# A minibinder against a Providencia DUF2487 protein

An arginine sits at the heart of this site on the target, a DUF2487 family protein from Providencia, offering both a charged tip and an aliphatic stem to pack against. Its helix also carries methionines and further basic residues, with a proline-containing loop and a second, partly hydrophobic helix nearby. The starting design was a helical minibinder of 71 residues.

Target: MNNCIMINTQNWPVCAMNTFPTTMMETQSWLSELEQLLAKKTPFVLIYPPMEPKGKPTAEDMECMKFVRRWLKEGREAMAEYCRAMVITLQPDGRDKDEMERTAPVISSLYGPEVFLVGSSQAAQQQATEILNGL

Starting binder: DKKKLEKLMKKYLKELEKEVKKKIKETDSEEEKKIYKKILEYFKGEFDEYFDHIKNEKELEEYAEDIKELF

Predicted starting complex, target first:
Amino acid sequence: MNNCIMINTQNWPVCAMNTFPTTMMETQSWLSELEQLLAKKTPFVLIYPPMEPKGKPTAEDMECMKFVRRWLKEGREAMAEYCRAMVITLQPDGRDKDEMERTAPVISSLYGPEVFLVGSSQAAQQQATEILNGL
Amino acid sequence: DKKKLEKLMKKYLKELEKEVKKKIKETDSEEEKKIYKKILEYFKGEFDEYFDHIKNEKELEEYAEDIKELF
């Protein structure tokens, strides 16, 4: 069983990832916790912190990606129904903006929820509140 | 070996291109067509990045099938 907590739910239904998952333990914990949120069958929003720059992908990165994709075969429908958005916080200097703008539609298609890009943690909270209020 | 693995990778990329072109033909939305094209380019790049981590033909087949099932 995993010892990490990946999703902060203290401000439900606004949820926030504590970090991007980068190991298999973190990935498994993230998806297990996400299943618990999806089981509530009520709308929520998931905020992601800025992603740390990565070098060349490792073998563990590939295994994590494969695990997530296999999970999505059964989880995407619930993700699209209950996760109203994934709000991704850009790096403070915006250096990842162009890449994230190119990637966001692919992420949305694969995972289900609409993806929003924001410039700060404060903007992420505001975006999440607006999304939930428009339900 | 490596030559067989590269040949098989090119085969799966061609199959992916065919699937994406089929989806593009089936949609009326220009915005959705653009998204499908972005998805194709994304996976082409991913195959290149991860090729060195693919150990054998079975693993490559599983990887390609997982992508195919997302469509």

Nothing was measured at the bench; every structure and outcome was computed. Each step made substitutions in the parent, meaning the best design up to that point.

1. The likely effect of K38L/L70D was stronger binding. On binder helix 2, L38 settled against target P105, which the lysine had only grazed. On helix 3, L70 had rested on target R69 and L110; the aspartate kept the L110 contact and formed salt bridges with target K73 and R76. Leucine suits a proline ring and a carboxylate suits a basic patch, so either could have helped. Both were carried forward.

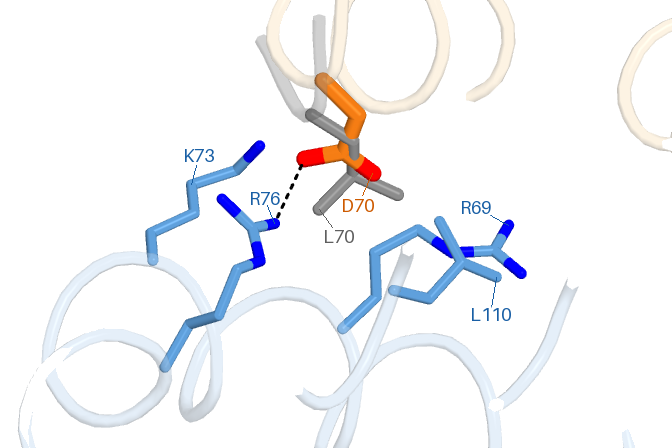
L70D, with the old side chain in gray, the new one in orange, and target R69, K73, R76 and L110 in blue. Dashes in these pictures mark polar contacts in a single prediction; some don't hold up in repeat predictions, and the text doesn't count them.

2. In the Y50H/E69Y variant, predicted recognition of the target was far poorer. Binder H50 kept the tyrosine's neighbours, target P57, D61, M62 and M65, but a smaller, more polar ring may have covered the methionines less well. Binder Y69 still lay against target K73 without the glutamate's salt bridge. The two effects could not be separated, and the parent was kept.

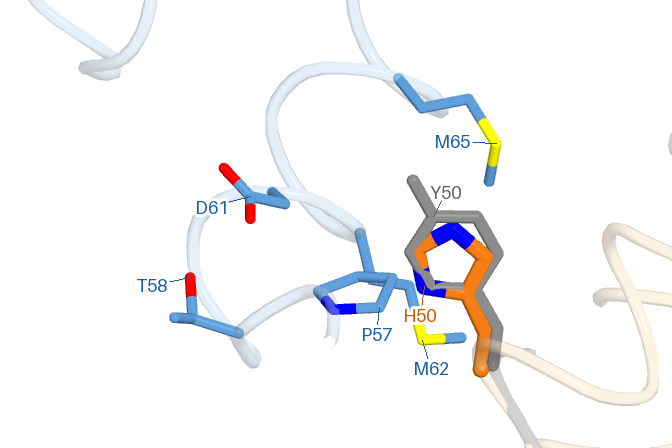
Y50H among target P57, T58, D61, M62 and M65.

3. With I39K/H53F in place, the binder was predicted to hold the target better. Binder K39 preserved the isoleucine's contact with target V106 and reached S109, adding packing and a hydrogen bond, as its long stem and polar tip allow. At the end of helix 2, F53 traded the histidine's hydrogen bond to the target P57 backbone for packing against that proline, while staying on T58 and A59. This variant became the parent.

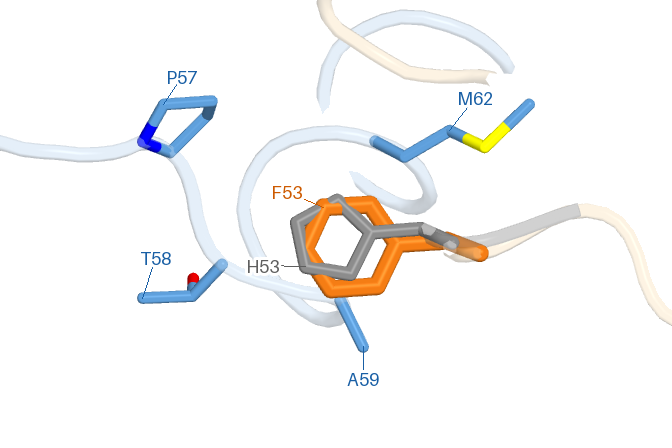
H53F beside target P57, T58, A59 and M62.

4. Variant E49K/Y63F showed essentially no change in computed affinity. Binder residue 49 leaned on target P57 with either charge, and F63 covered target M62 and M65 as the tyrosine had, suggesting that the hydroxyl added little. Target M62 also exchanged its contact with binder I54 for one with F53. Neither substitution was retained.

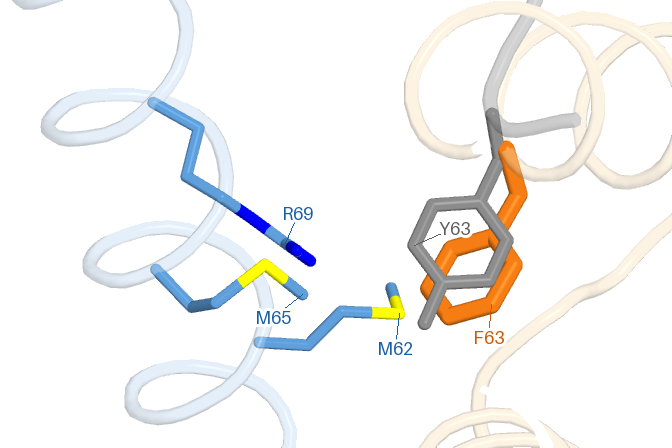
Y63F with target M62, M65 and R69.

5. E46K/E49D left the design a weaker binder in the model, and was dropped. Binder K46 still touched target M65, but the glutamate's salt bridge to target R69 was gone; D49 stayed on target P57. Binder F43 also lost its packing against R69, and E59 its bridge to target K66. Reversing a charge beside the arginine seemed the likelier cause, though it was not tested alone.

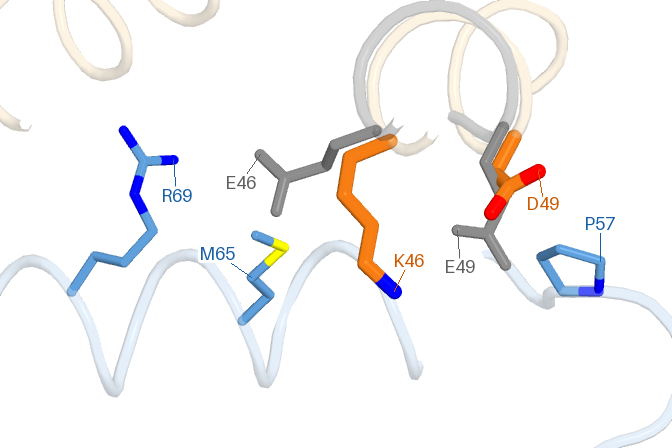
E46K/E49D with target P57, M65 and R69.

6. E31K/Y63F gave a binder predicted to be on par with the parent. Binder residue 31 made no lasting contact with the target in either form, and F63 again lay over target M62 and M65. The ring appeared sufficient for these methionines, but the parent stayed.

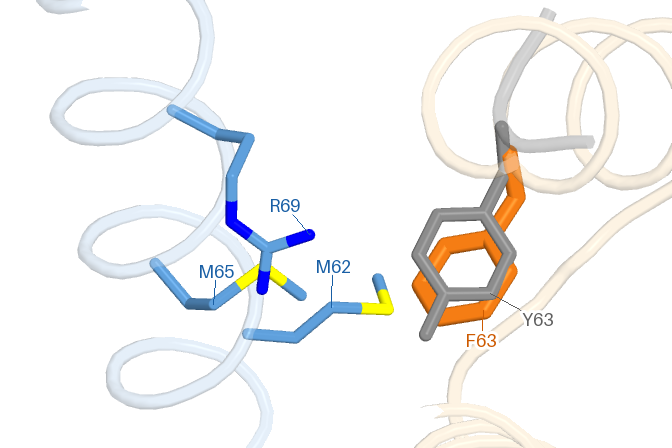
Y63F near target M62, M65 and R69.

7. The expected effect of L38Y/F43T was weaker binding. Binder Y38 gave up the leucine's seat on target P105 and merely brushed R102 and V106. Binder F43 had spanned target R69 and L110, whereas the short threonine held neither, and D70 lost its bridge to target K73. Both positions thus shed nonpolar packing, which probably explained the decline. The pair was discarded.

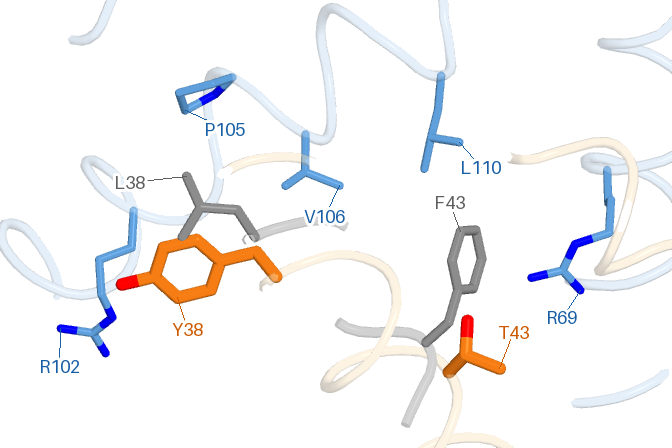
L38Y/F43T with target R69, R102, P105, V106 and L110.

8. In the I35E/I67H variant, modelled recognition was much poorer, and the parent stood. Binder residue 35 stayed peripheral, near target S109, while H67 gained packing and a hydrogen bond with target R69, which the isoleucine had scarcely reached. Binder E59 lost its bridge to target K66, and target K73 switched its bridge from binder D70 to D66. These contacts hardly explained so large a drop; the isoleucines may have supported the binder's own fold.

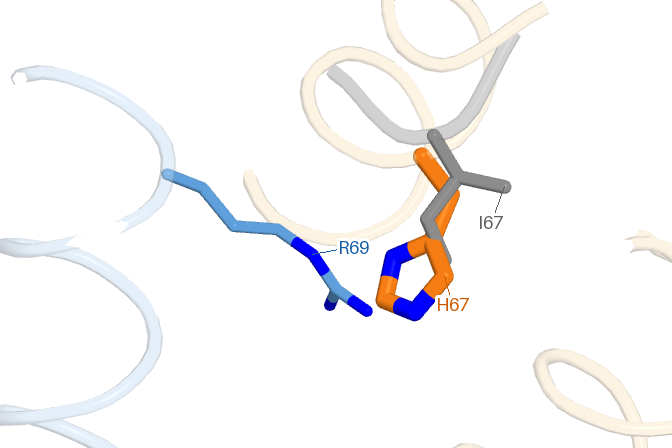
I67H beside target R69.

9. With I35Y/F43A in place, the design was expected to bind far worse. Binder Y35 made fuller contact with target P105 than the isoleucine had, but A43 lost the phenylalanine's hold on target R69 and L110. New polar contacts arose with target E99 and R102, while others with K73 disappeared. Together with step 7, this pointed to the missing ring at binder position 43. Neither substitution was kept.

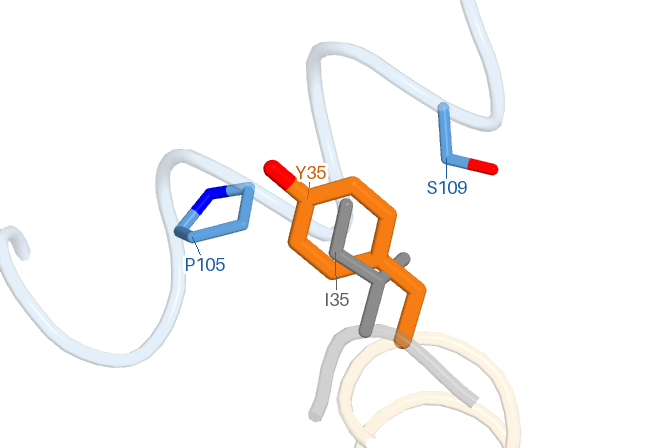
I35Y with target P105 and S109.

10. Variant E62I/D66A brought no real change in predicted affinity and was not adopted. Binder E62 had only skimmed target R70, while D66 had a salt bridge with R70 and a backbone hydrogen bond to target K73. Neither replacement engaged the target, and binder D70 lost its bridge to target R76. Such polar contacts may be worth little where water competes for them.

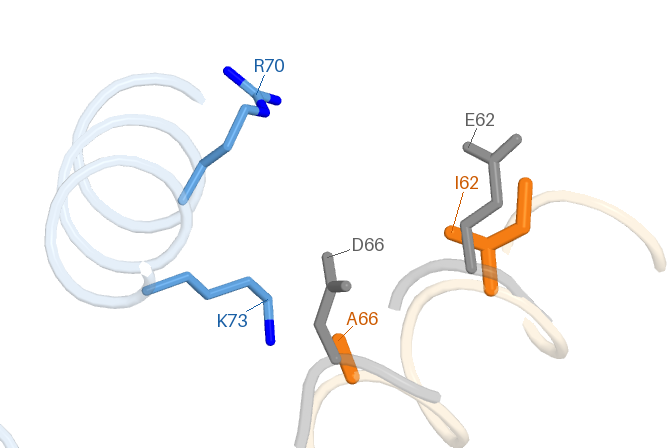
E62I/D66A with target R70 and K73.

11. E49K/F53H left an equally good binder by prediction, so the parent remained. Binder K49 stayed against target P57, and the restored histidine regained its hydrogen bond to that residue's backbone while covering P57, T58 and A59. This hinted that I39K had mattered more in step 3, although no variant isolated it.

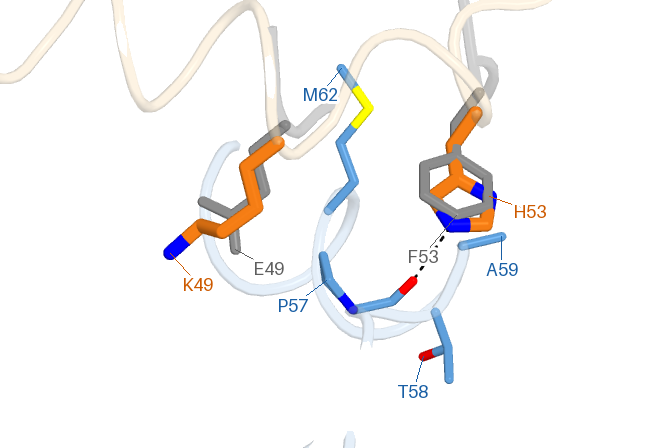
E49K/F53H with target P57, T58, A59 and M62.

12. Y42F/F53W was likely level with the parent in modelled binding. Binder F42 lay on target T103 and V106 just as the tyrosine had. W53 stayed on target T58 and A59 and replaced packing against P57 with a hydrogen bond to its backbone, and binder D52 gained a bridge to target K56. Both positions seemed tolerant of another aromatic ring, but neither substitution was carried forward.

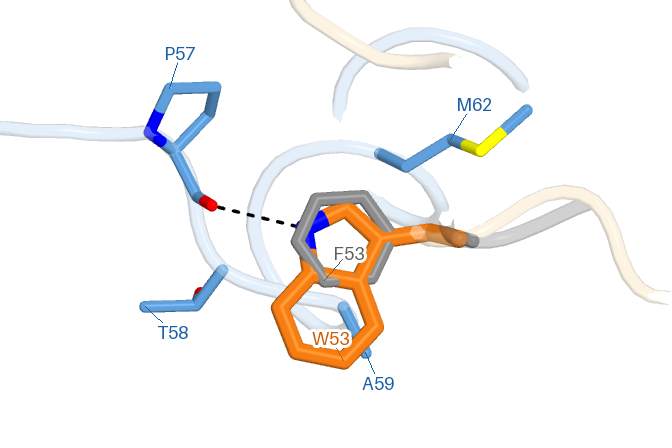
F53W beside target P57, T58, A59 and M62.

13. The predicted effect of E59R/D70S was neither stronger nor weaker binding. Binder R59 left the interface, losing a bridge to target K66 but also a repulsion from target E63. S70 gave up the aspartate's bridges to target R69, K73 and R76 and only grazed R69 and L110. Those bridges therefore looked dispensable, unless the change at 59 compensated. The parent was retained.

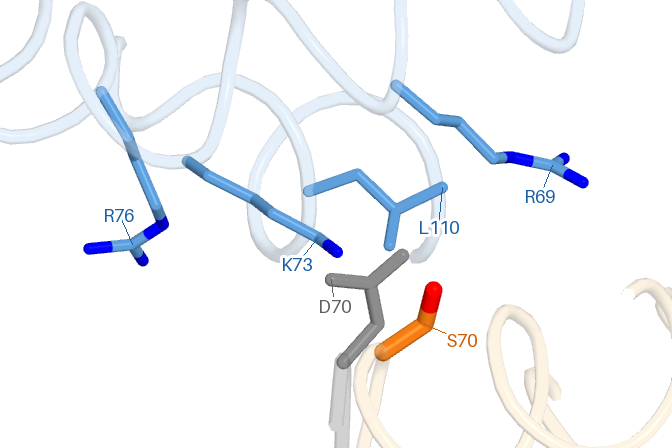
D70S with target R69, K73, R76 and L110.

14. In the L38V/F43N variant, computed recognition was far poorer. Binder residue 38 moved from target P105 to V106, and N43 offered a hydrogen bond to target R69 in place of packing across R69 and L110. Binder E46 also came away from target M65, and Y63 from M62 and M65. A polar contact apparently could not stand in for the ring, though the valine may have contributed. The pair was rejected.

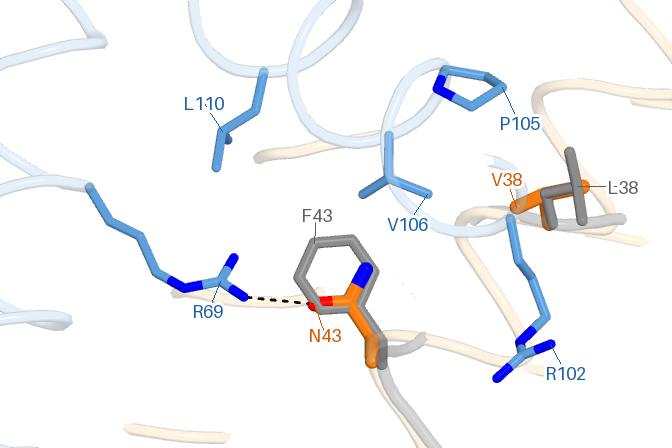
L38V/F43N with target R69, R102, P105, V106 and L110.

15. With F53I/I67F in place, the design was predicted to bind worse, and was set aside. Binder I53 kept target P57, T58 and A59 and added M62, while F67, like the isoleucine, hardly met target R69. Binder E59 lost its bridge to target K66, and D66 its backbone hydrogen bond to target K73. The contacts gave no clear cause; losing the ring at 53 or crowding the binder at 67 were both possible.

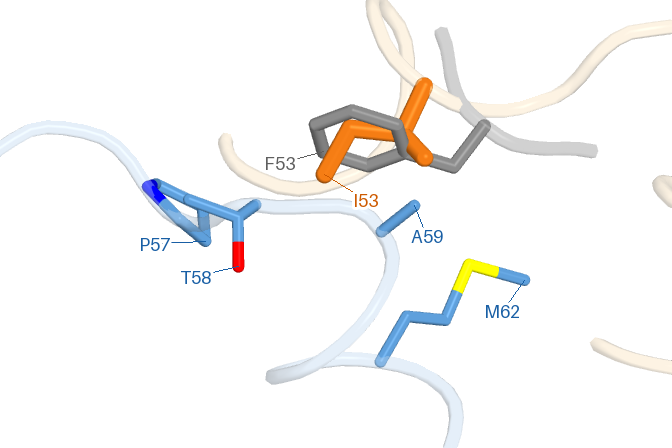
F53I beside target P57, T58, A59 and M62.

16. Variant I35V/Y63F showed no appreciable change in expected affinity. Binder V35 remained a nonpolar residue at the fringe of target P105 and S109, and F63 once more preserved the packing on target M62 and M65. Both were conservative trims, and the parent stayed.

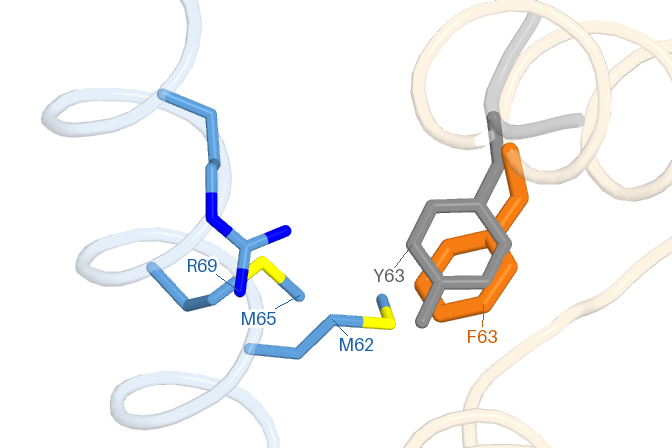
Y63F alongside target M62, M65 and R69.

17. L38Y/F53K left a weaker predicted binder and was not kept. This time binder Y38 held target P105 and added R102. K53 stayed on target T58 and A59 and reached M62 but lost P57, while binder D52 gained a bridge to target K56. Removing the ring from P57 could have been costly, but L38Y had also featured in the loss at step 7, so the cause remained open.

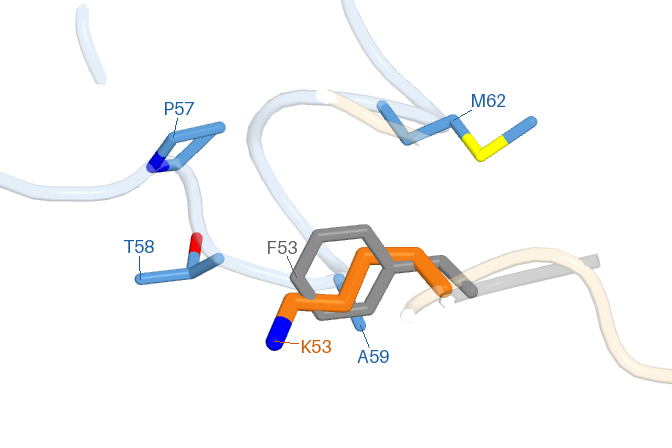
F53K beside target P57, T58, A59 and M62.

The best design came from step 3 and carried K38L/I39K/H53F/L70D. It was predicted to bind far better than the start, with a confidently modelled interface.

Final binder: DKKKLEKLMKKYLKELEKEVKKKIKETDSEEEKKIYKLKLEYFKGEFDEYFDFIKNEKELEEYAEDIKEDF

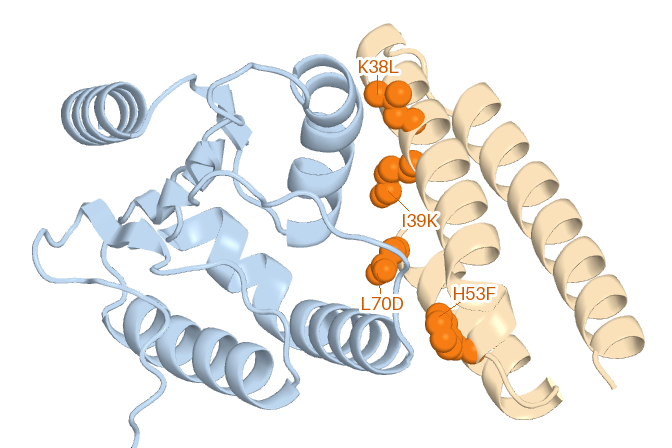
The final complex, with the target in pale blue, the binder in pale orange and the side chains that differ from the start as orange spheres.

For this target, the predictions favored nonpolar packing around R69, L110 and the methionines. The strongest case was binder F43, since every variant with a small or polar residue there fared worse, although always with a second substitution. They also favored keeping binder Y50 and either tyrosine or phenylalanine at 63 over target M62 and M65, with an acidic residue at binder 46 facing target R69.

Around that core, the preferred binder had an aromatic ring at 53 against target P57, leucine at 38 on target P105, lysine at 39 reaching target S109, and an aromatic residue at 42 on target V106. Acids on helix 3 complemented the target's basic patch, but those at 59, 62, 66 and 70 appeared replaceable; binder E69 was changed only in a variant that fared far worse. The paired results argued against shrinking binder residue 43, placing a positive charge at 46, using tyrosine at 38 or a nonaromatic residue at 53, and replacing I67 with a ring.